Mutations in a minibinder against mouse NHL-repeat-containing protein 4

The site on mouse NHL-repeat-containing protein 4 posed a problem of fit: a helical binder had to cover an uneven stretch of strands and loops, where hydrocarbon side chains lie among polar groups. Nothing described here was made or assayed, and all structures and outcomes were computed.

Target sequence: MLGPTWEPLAPTSMLGLEGPCWVGPGPDGGFAVSEEFGDVQLFGSAHQPLGSLGTLTGHNFGHPAGVCSDAEGSIIVADEQRHQVTLFPRVGPPICLQLEGLKRPLGMACAPQGQLVVADAGDNCIKLYQYLGEMA

Starting 70-residue minibinder: MKDWKKMYEKFLKEEGMKKPSFEASLKFLDKEMAKLKKQLKNSKDIDEQWDLLEDMSNLQEWFLREAAKN

Structure prediction before any mutation:
Amino acid sequence: MLGPTWEPLAPTSMLGLEGPCWVGPGPDGGFAVSEEFGDVQLFGSAHQPLGSLGTLTGHNFGHPAGVCSDAEGSIIVADEQRHQVTLFPRVGPPICLQLEGLKRPLGMACAPQGQLVVADAGDNCIKLYQYLGEMA
Amino acid sequence: MKDWKKMYEKFLKEEGMKKPSFEASLKFLDKEMAKLKKQLKNSKDIDEQWDLLEDMSNLQEWFLREAAKN
């Protein structure tokens, strides 16, 4: 078969970002980029592609939105269509976070001491959750 | 690096909004993200594309901080 591990050259080395929605810090100093009807693409600190969360984990996104990473190297992604926030650890399967009262998560940021800041467009406010143990 | 605070203050005046709100900051975010997404789609320069992703990231971080003031 065919020799081509070679694919058609995309116009950029970022290779096929399709409708980027949110760009958040990835683990180890890179970026995580959510795509409107697809996946979350990962890039390293030297701008090198690292794959996508859907491909790496088998997770099926609806409409991924806000993305961030924490000090443990986990990536956290909001999904507007599925009304879910999912944690993707460095090792192991994705974990759906149980965030009470969350209506329509958009933007997110990881805050110190295991906290997660969520912009909720369903309630038009910022919500703060403790997603890791409070013994920090 | 863009000064999102100054651009937002101008946006509020142009829209006739007297006070910031979550809704105002989200509307500003949507407007400026649409511009950046269009620039990214049209860009053929890898360094420019990275600068645009960085601008998008910085805008979104600014949005979260601004929205938290409400």

The binder met the target through its second and third helices. Each variant was built on the working design, the best one up to that point.

The first variant was I46L/S57W, both in helix 3. I46 had touched target loop residues S13 and M14, and S57 the target's V23 and F31. Predicted binding was essentially unchanged, and the starting design stayed. L46 shifted to target M14 and L15, while W57 added target P25. Binder L53 and E54 lost contacts with target V23 and F31, respectively, so the indole may have displaced as much packing as it supplied.

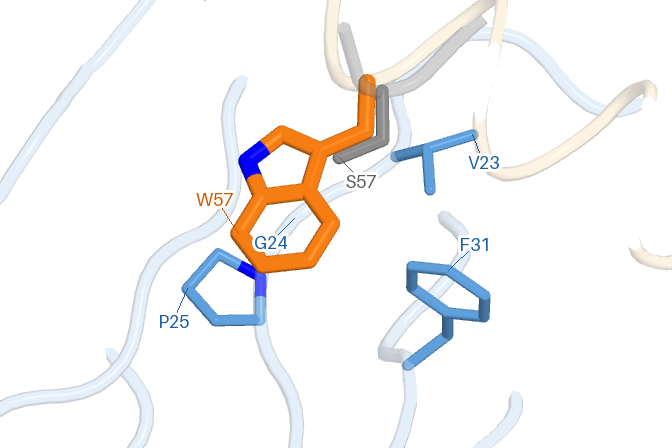
S57W beside target V23, G24, P25 and F31, with the old side chain gray, the new one orange and target residues blue. Dashes in these pictures mark polar contacts in a single prediction; the text counts only contacts that most of the models share.

Q60M/L64A lay further along helix 3. Q60 had hydrogen-bonded to the backbone of target C21 and V23 and rested against W22, while L64 covered target G107, M108 and A109. The pair was predicted to impair binding severely and was dropped. M60 touched target W22 and G107 without hydrogen bonding, and A64 reached only M108. Both the lost bonds and the smaller nonpolar surface could have contributed.

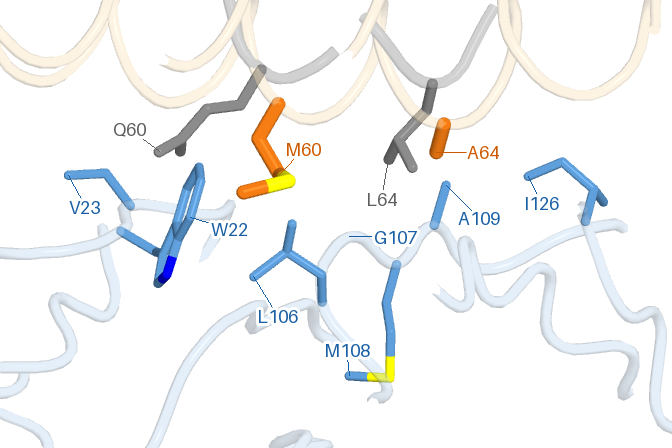
Q60M/L64A near target W22, V23, G107, M108 and A109.

F22M/L29I/I46N involved both helices. In helix 2, F22 had lain against target A119, A121, N124 and C125, and L29 against target W22; I46 sat on the target's S13 and M14. Predicted binding was greatly reduced, and none of the three was kept. I29 still met W22, but M22 retained only N124, and the polar N46 merely grazed the target loop. Losing the broad aromatic face was a plausible cause, though it was not isolated.

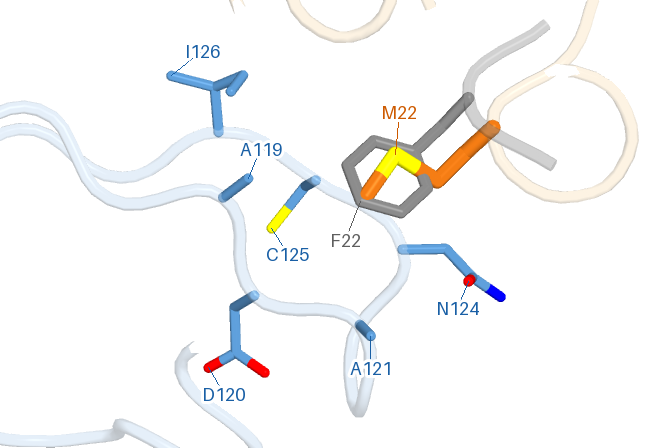
F22M against target A119, A121, N124 and C125.

In W50T/L64W, the original W50 had contacted target F31, F43 and H47, also hydrogen-bonding to H47, and L64 had lain along target G107 to A109. This variant was predicted to impair binding greatly and was discarded. The binder could not be placed reliably, so no new contacts explained the result. Stripping an aromatic cluster and crowding the strand were both possible causes.

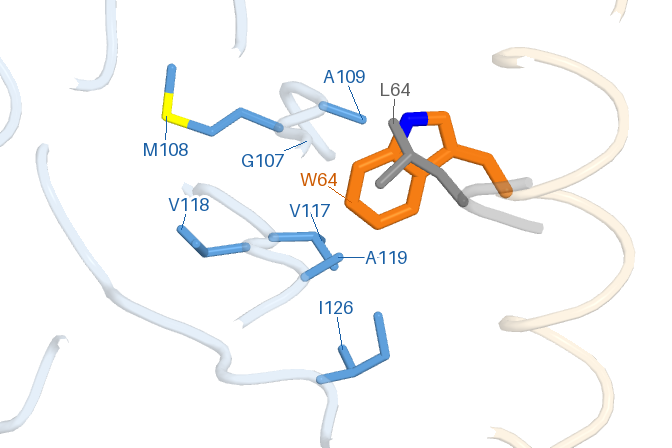
L64W with target G107, M108, A109, V117 and A119.

E23S/Q60H replaced two hydrogen-bonding residues: E23 in helix 2, bonded to target N124, and Q60, bonded to the target backbone. Predicted binding hardly moved, leaving the working design as it was. S23 only brushed N124, while H60 kept the contact with target W22 and the bond to V23. Histidine apparently supplied much of what glutamine had.

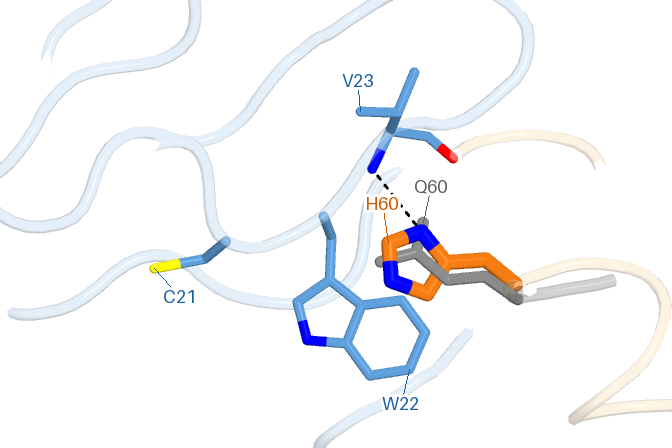
Q60H beside target C21, W22 and V23.

Next came K37Y/L64T/A67W. K37, in helix 2, had skimmed target P20 and C21, L64 had covered target G107 to A109, and A67, late in helix 3, had touched target I126. Predicted binding fell sharply, and the variant was set aside. Y37 hydrogen-bonded to the backbone of target L17, E18 and G19, T64 met target G107, M108 and V117, and W67 stayed on I126. However, binder E23 and L26 lost packing against target N124 and L106. The binder may have shifted unfavorably, or threonine may have suited the nonpolar patch poorly.

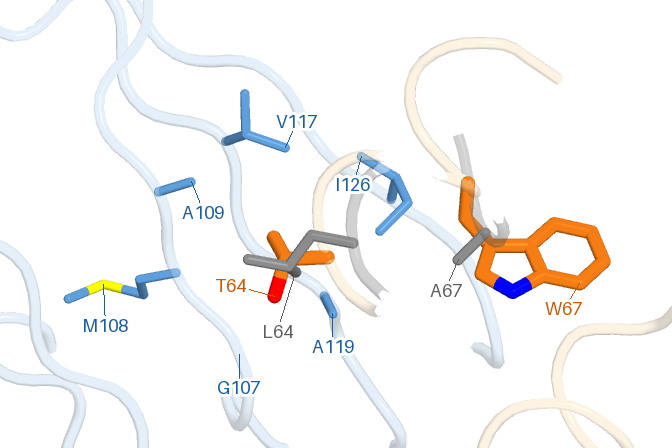
L64T/A67W near target G107, M108, V117 and I126.

K37W/Q60V again changed the lightly engaged K37, this time with the backbone-bonding Q60. The result was a large reduction in predicted binding, and neither mutation was retained. W37 spread over target L17, G19, P20, C21 and V33 and bonded to the C21 backbone, while V60 only touched target W22. Valine's side chain cannot hydrogen-bond and favors helices poorly, which may have outweighed the added packing.

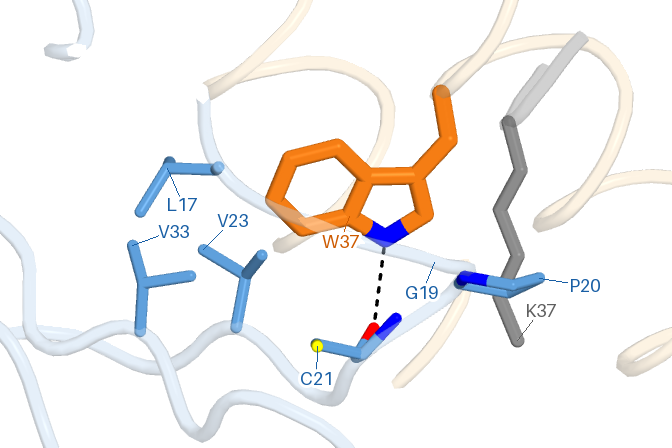
K37W among target L17, G19, P20, C21 and V33.

E23Q/L64M removed the charge beside target N124 and replaced the branched leucine on target G107 to A109. It was predicted to improve binding and became the working design. Q23 touched N124 without the hydrogen bond, and M64 exchanged A109 for target V117 and A119. Methionine's flexible reach to a second strand may have helped, but so might the loss of the glutamate.

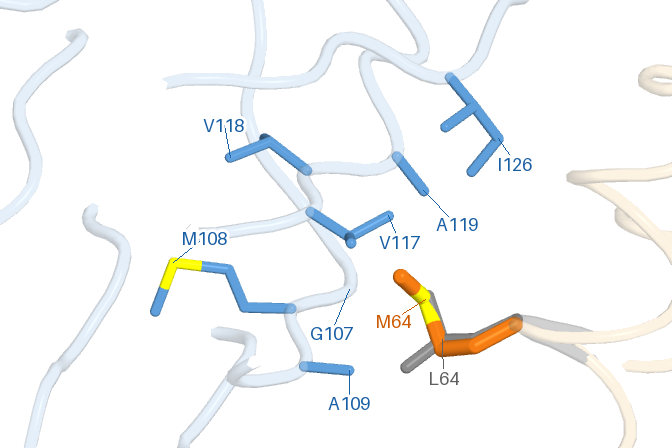
L64M with target G107, M108, A109, V117 and A119.

S57Y/Q60Y put aromatic rings where S57 had touched target V23 and Q60 had bonded to target C21 and V23. Predicted binding was reduced, so the pair was dropped. Y57 covered target V23, G24, P25 and F31, and Y60 bonded to the backbone of target M108 instead. Binder L29 also came off target W22. The long tyrosine at 60 probably could not reproduce glutamine's geometry.

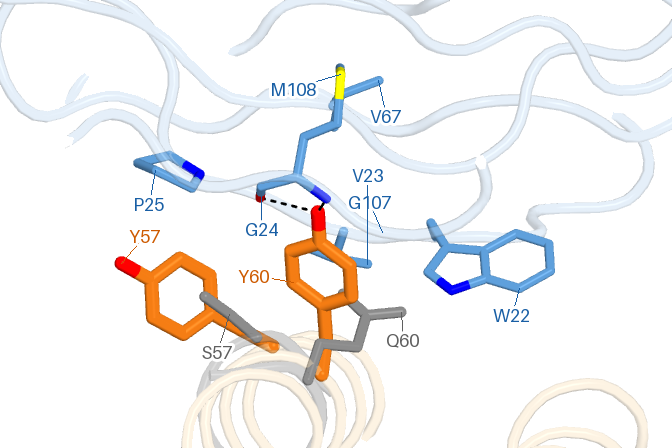
S57Y/Q60Y beside target W22, V23, P25, G107 and M108.

K18G/Q60N changed a binder loop residue with no lasting target contact and shortened the amide bonded to target C21 and V23. With predicted binding about the same, neither was carried forward. N60, like H60 earlier, retained target W22 and the V23 bond, suggesting that the bond to C21 was dispensable.

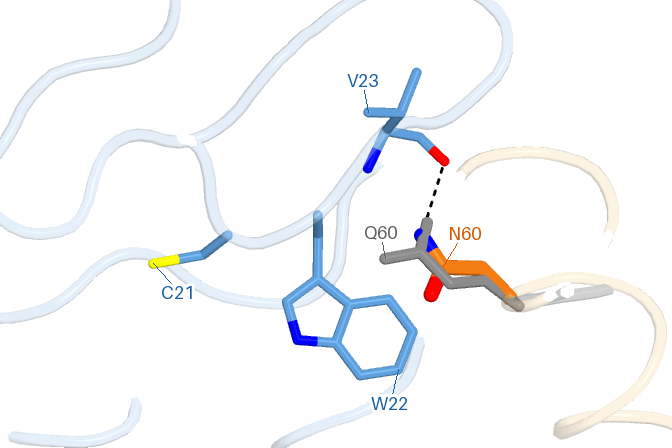
Q60N next to target C21, W22 and V23.

L40F/S57M enlarged L40 in helix 2, which had touched target P20, and S57, which had touched target V23. Predicted binding improved, and both mutations entered the working design. F40 reached target L15 and L17 as well as P20, and M57 spanned target V23, G24 and F31. Fuller burial of this nonpolar surface was the likely reason, although the two contributions could not be separated.

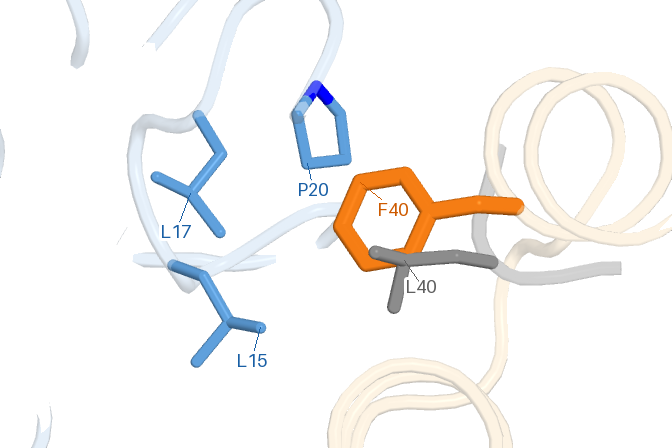
L40F against target L15, L17 and P20.

D30R/M64L reversed the charge of a helix 2 residue lacking a persistent target contact and restored leucine where M64 had touched target G107, M108, V117 and A119. Predicted binding was roughly unchanged, and the working design stood. R30 lay near the like-charged target R104, and L64 kept only G107 and M108. The contacts did not explain why this cost so little, which cautioned against crediting methionine alone for the earlier gain.

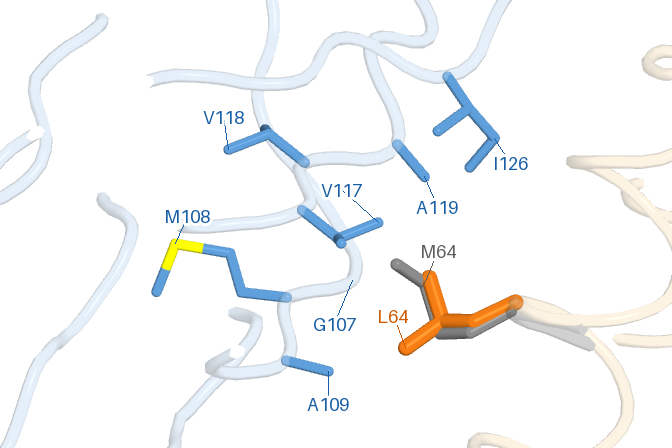
M64L near target G107, M108, V117 and A119.

Q23K/E54M/N58D altered the residue on target N124 and two helix 3 residues then without stable target contacts. It was predicted to improve binding slightly and was adopted. K23 still touched N124, M54 met target F31, and D58 remained unengaged. The added nonpolar contact may have accounted for the small gain, though the charges changed too.

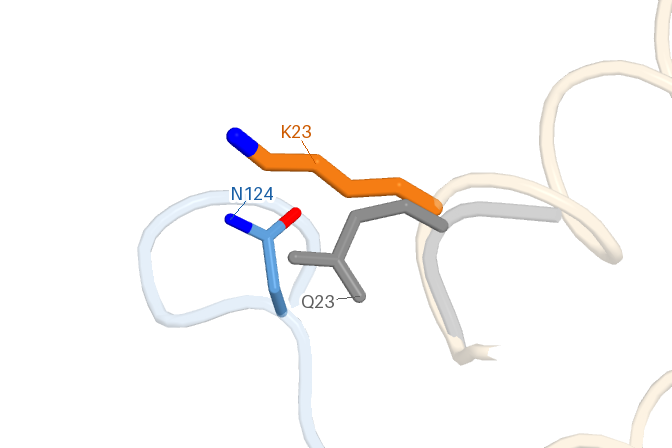
Q23K beside target N124.

M57Q/Q60N/M64L ran along helix 3. M57 had covered target V23, G24 and F31, Q60 had bonded to the target backbone, and M64 had touched target G107, M108, V117, A119 and I126. The combination was predicted to impair binding and was not kept. Q57 lost G24, N60 bonded only to V23, and L64 withdrew to G107 and M108. Since Q60N and M64L had each been tolerated in other variants, suspicion fell on the polar Q57, though small losses could also have accumulated.

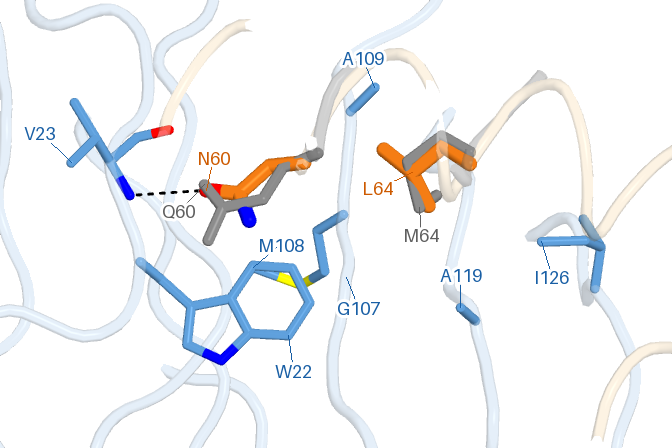
Q60N/M64L with target W22, V23, G107, M108, A119 and I126.

The best design therefore carried E23K/L40F/E54M/S57M/N58D/L64M. Its interface was modelled with confidence, and its predicted binding was greatly improved over the start.

Final sequence: MKDWKKMYEKFLKEEGMKKPSFKASLKFLDKEMAKLKKQFKNSKDIDEQWDLLMDMMDLQEWFMREAAKN

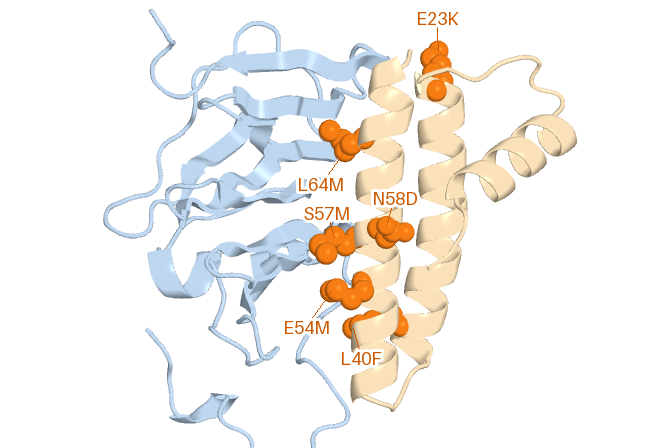
The whole final complex, with the target pale blue, the binder pale orange and side chains that differ from the start as orange spheres.

Overall, the predictions favored a long nonpolar face surrounding a polar anchor at binder position 60. That position did best with a side chain able to bond to the backbone of target V23: glutamine, with histidine or asparagine tolerated in some backgrounds. On one side, the favored design placed F40 on target L15, L17 and P20, W50 among target F31, F43 and H47, and methionines at 54 and 57 on target F31, supported by binder I46, L53 and M56. On the other, binder L29 and F63 covered target W22, F22 lay on the patch around target A121, and methionine or leucine at 64 covered target G107 and M108. Binder position 23 accepted varied polar residues.

The predictions disfavored variants with methionine, valine or tyrosine at 60, with alanine, threonine or tryptophan at 64, or without the aromatic rings at 22 or 50. Large aromatics at 37 added contacts without rescuing predicted binding. Each of these preferences was inferred from mutations made in combination.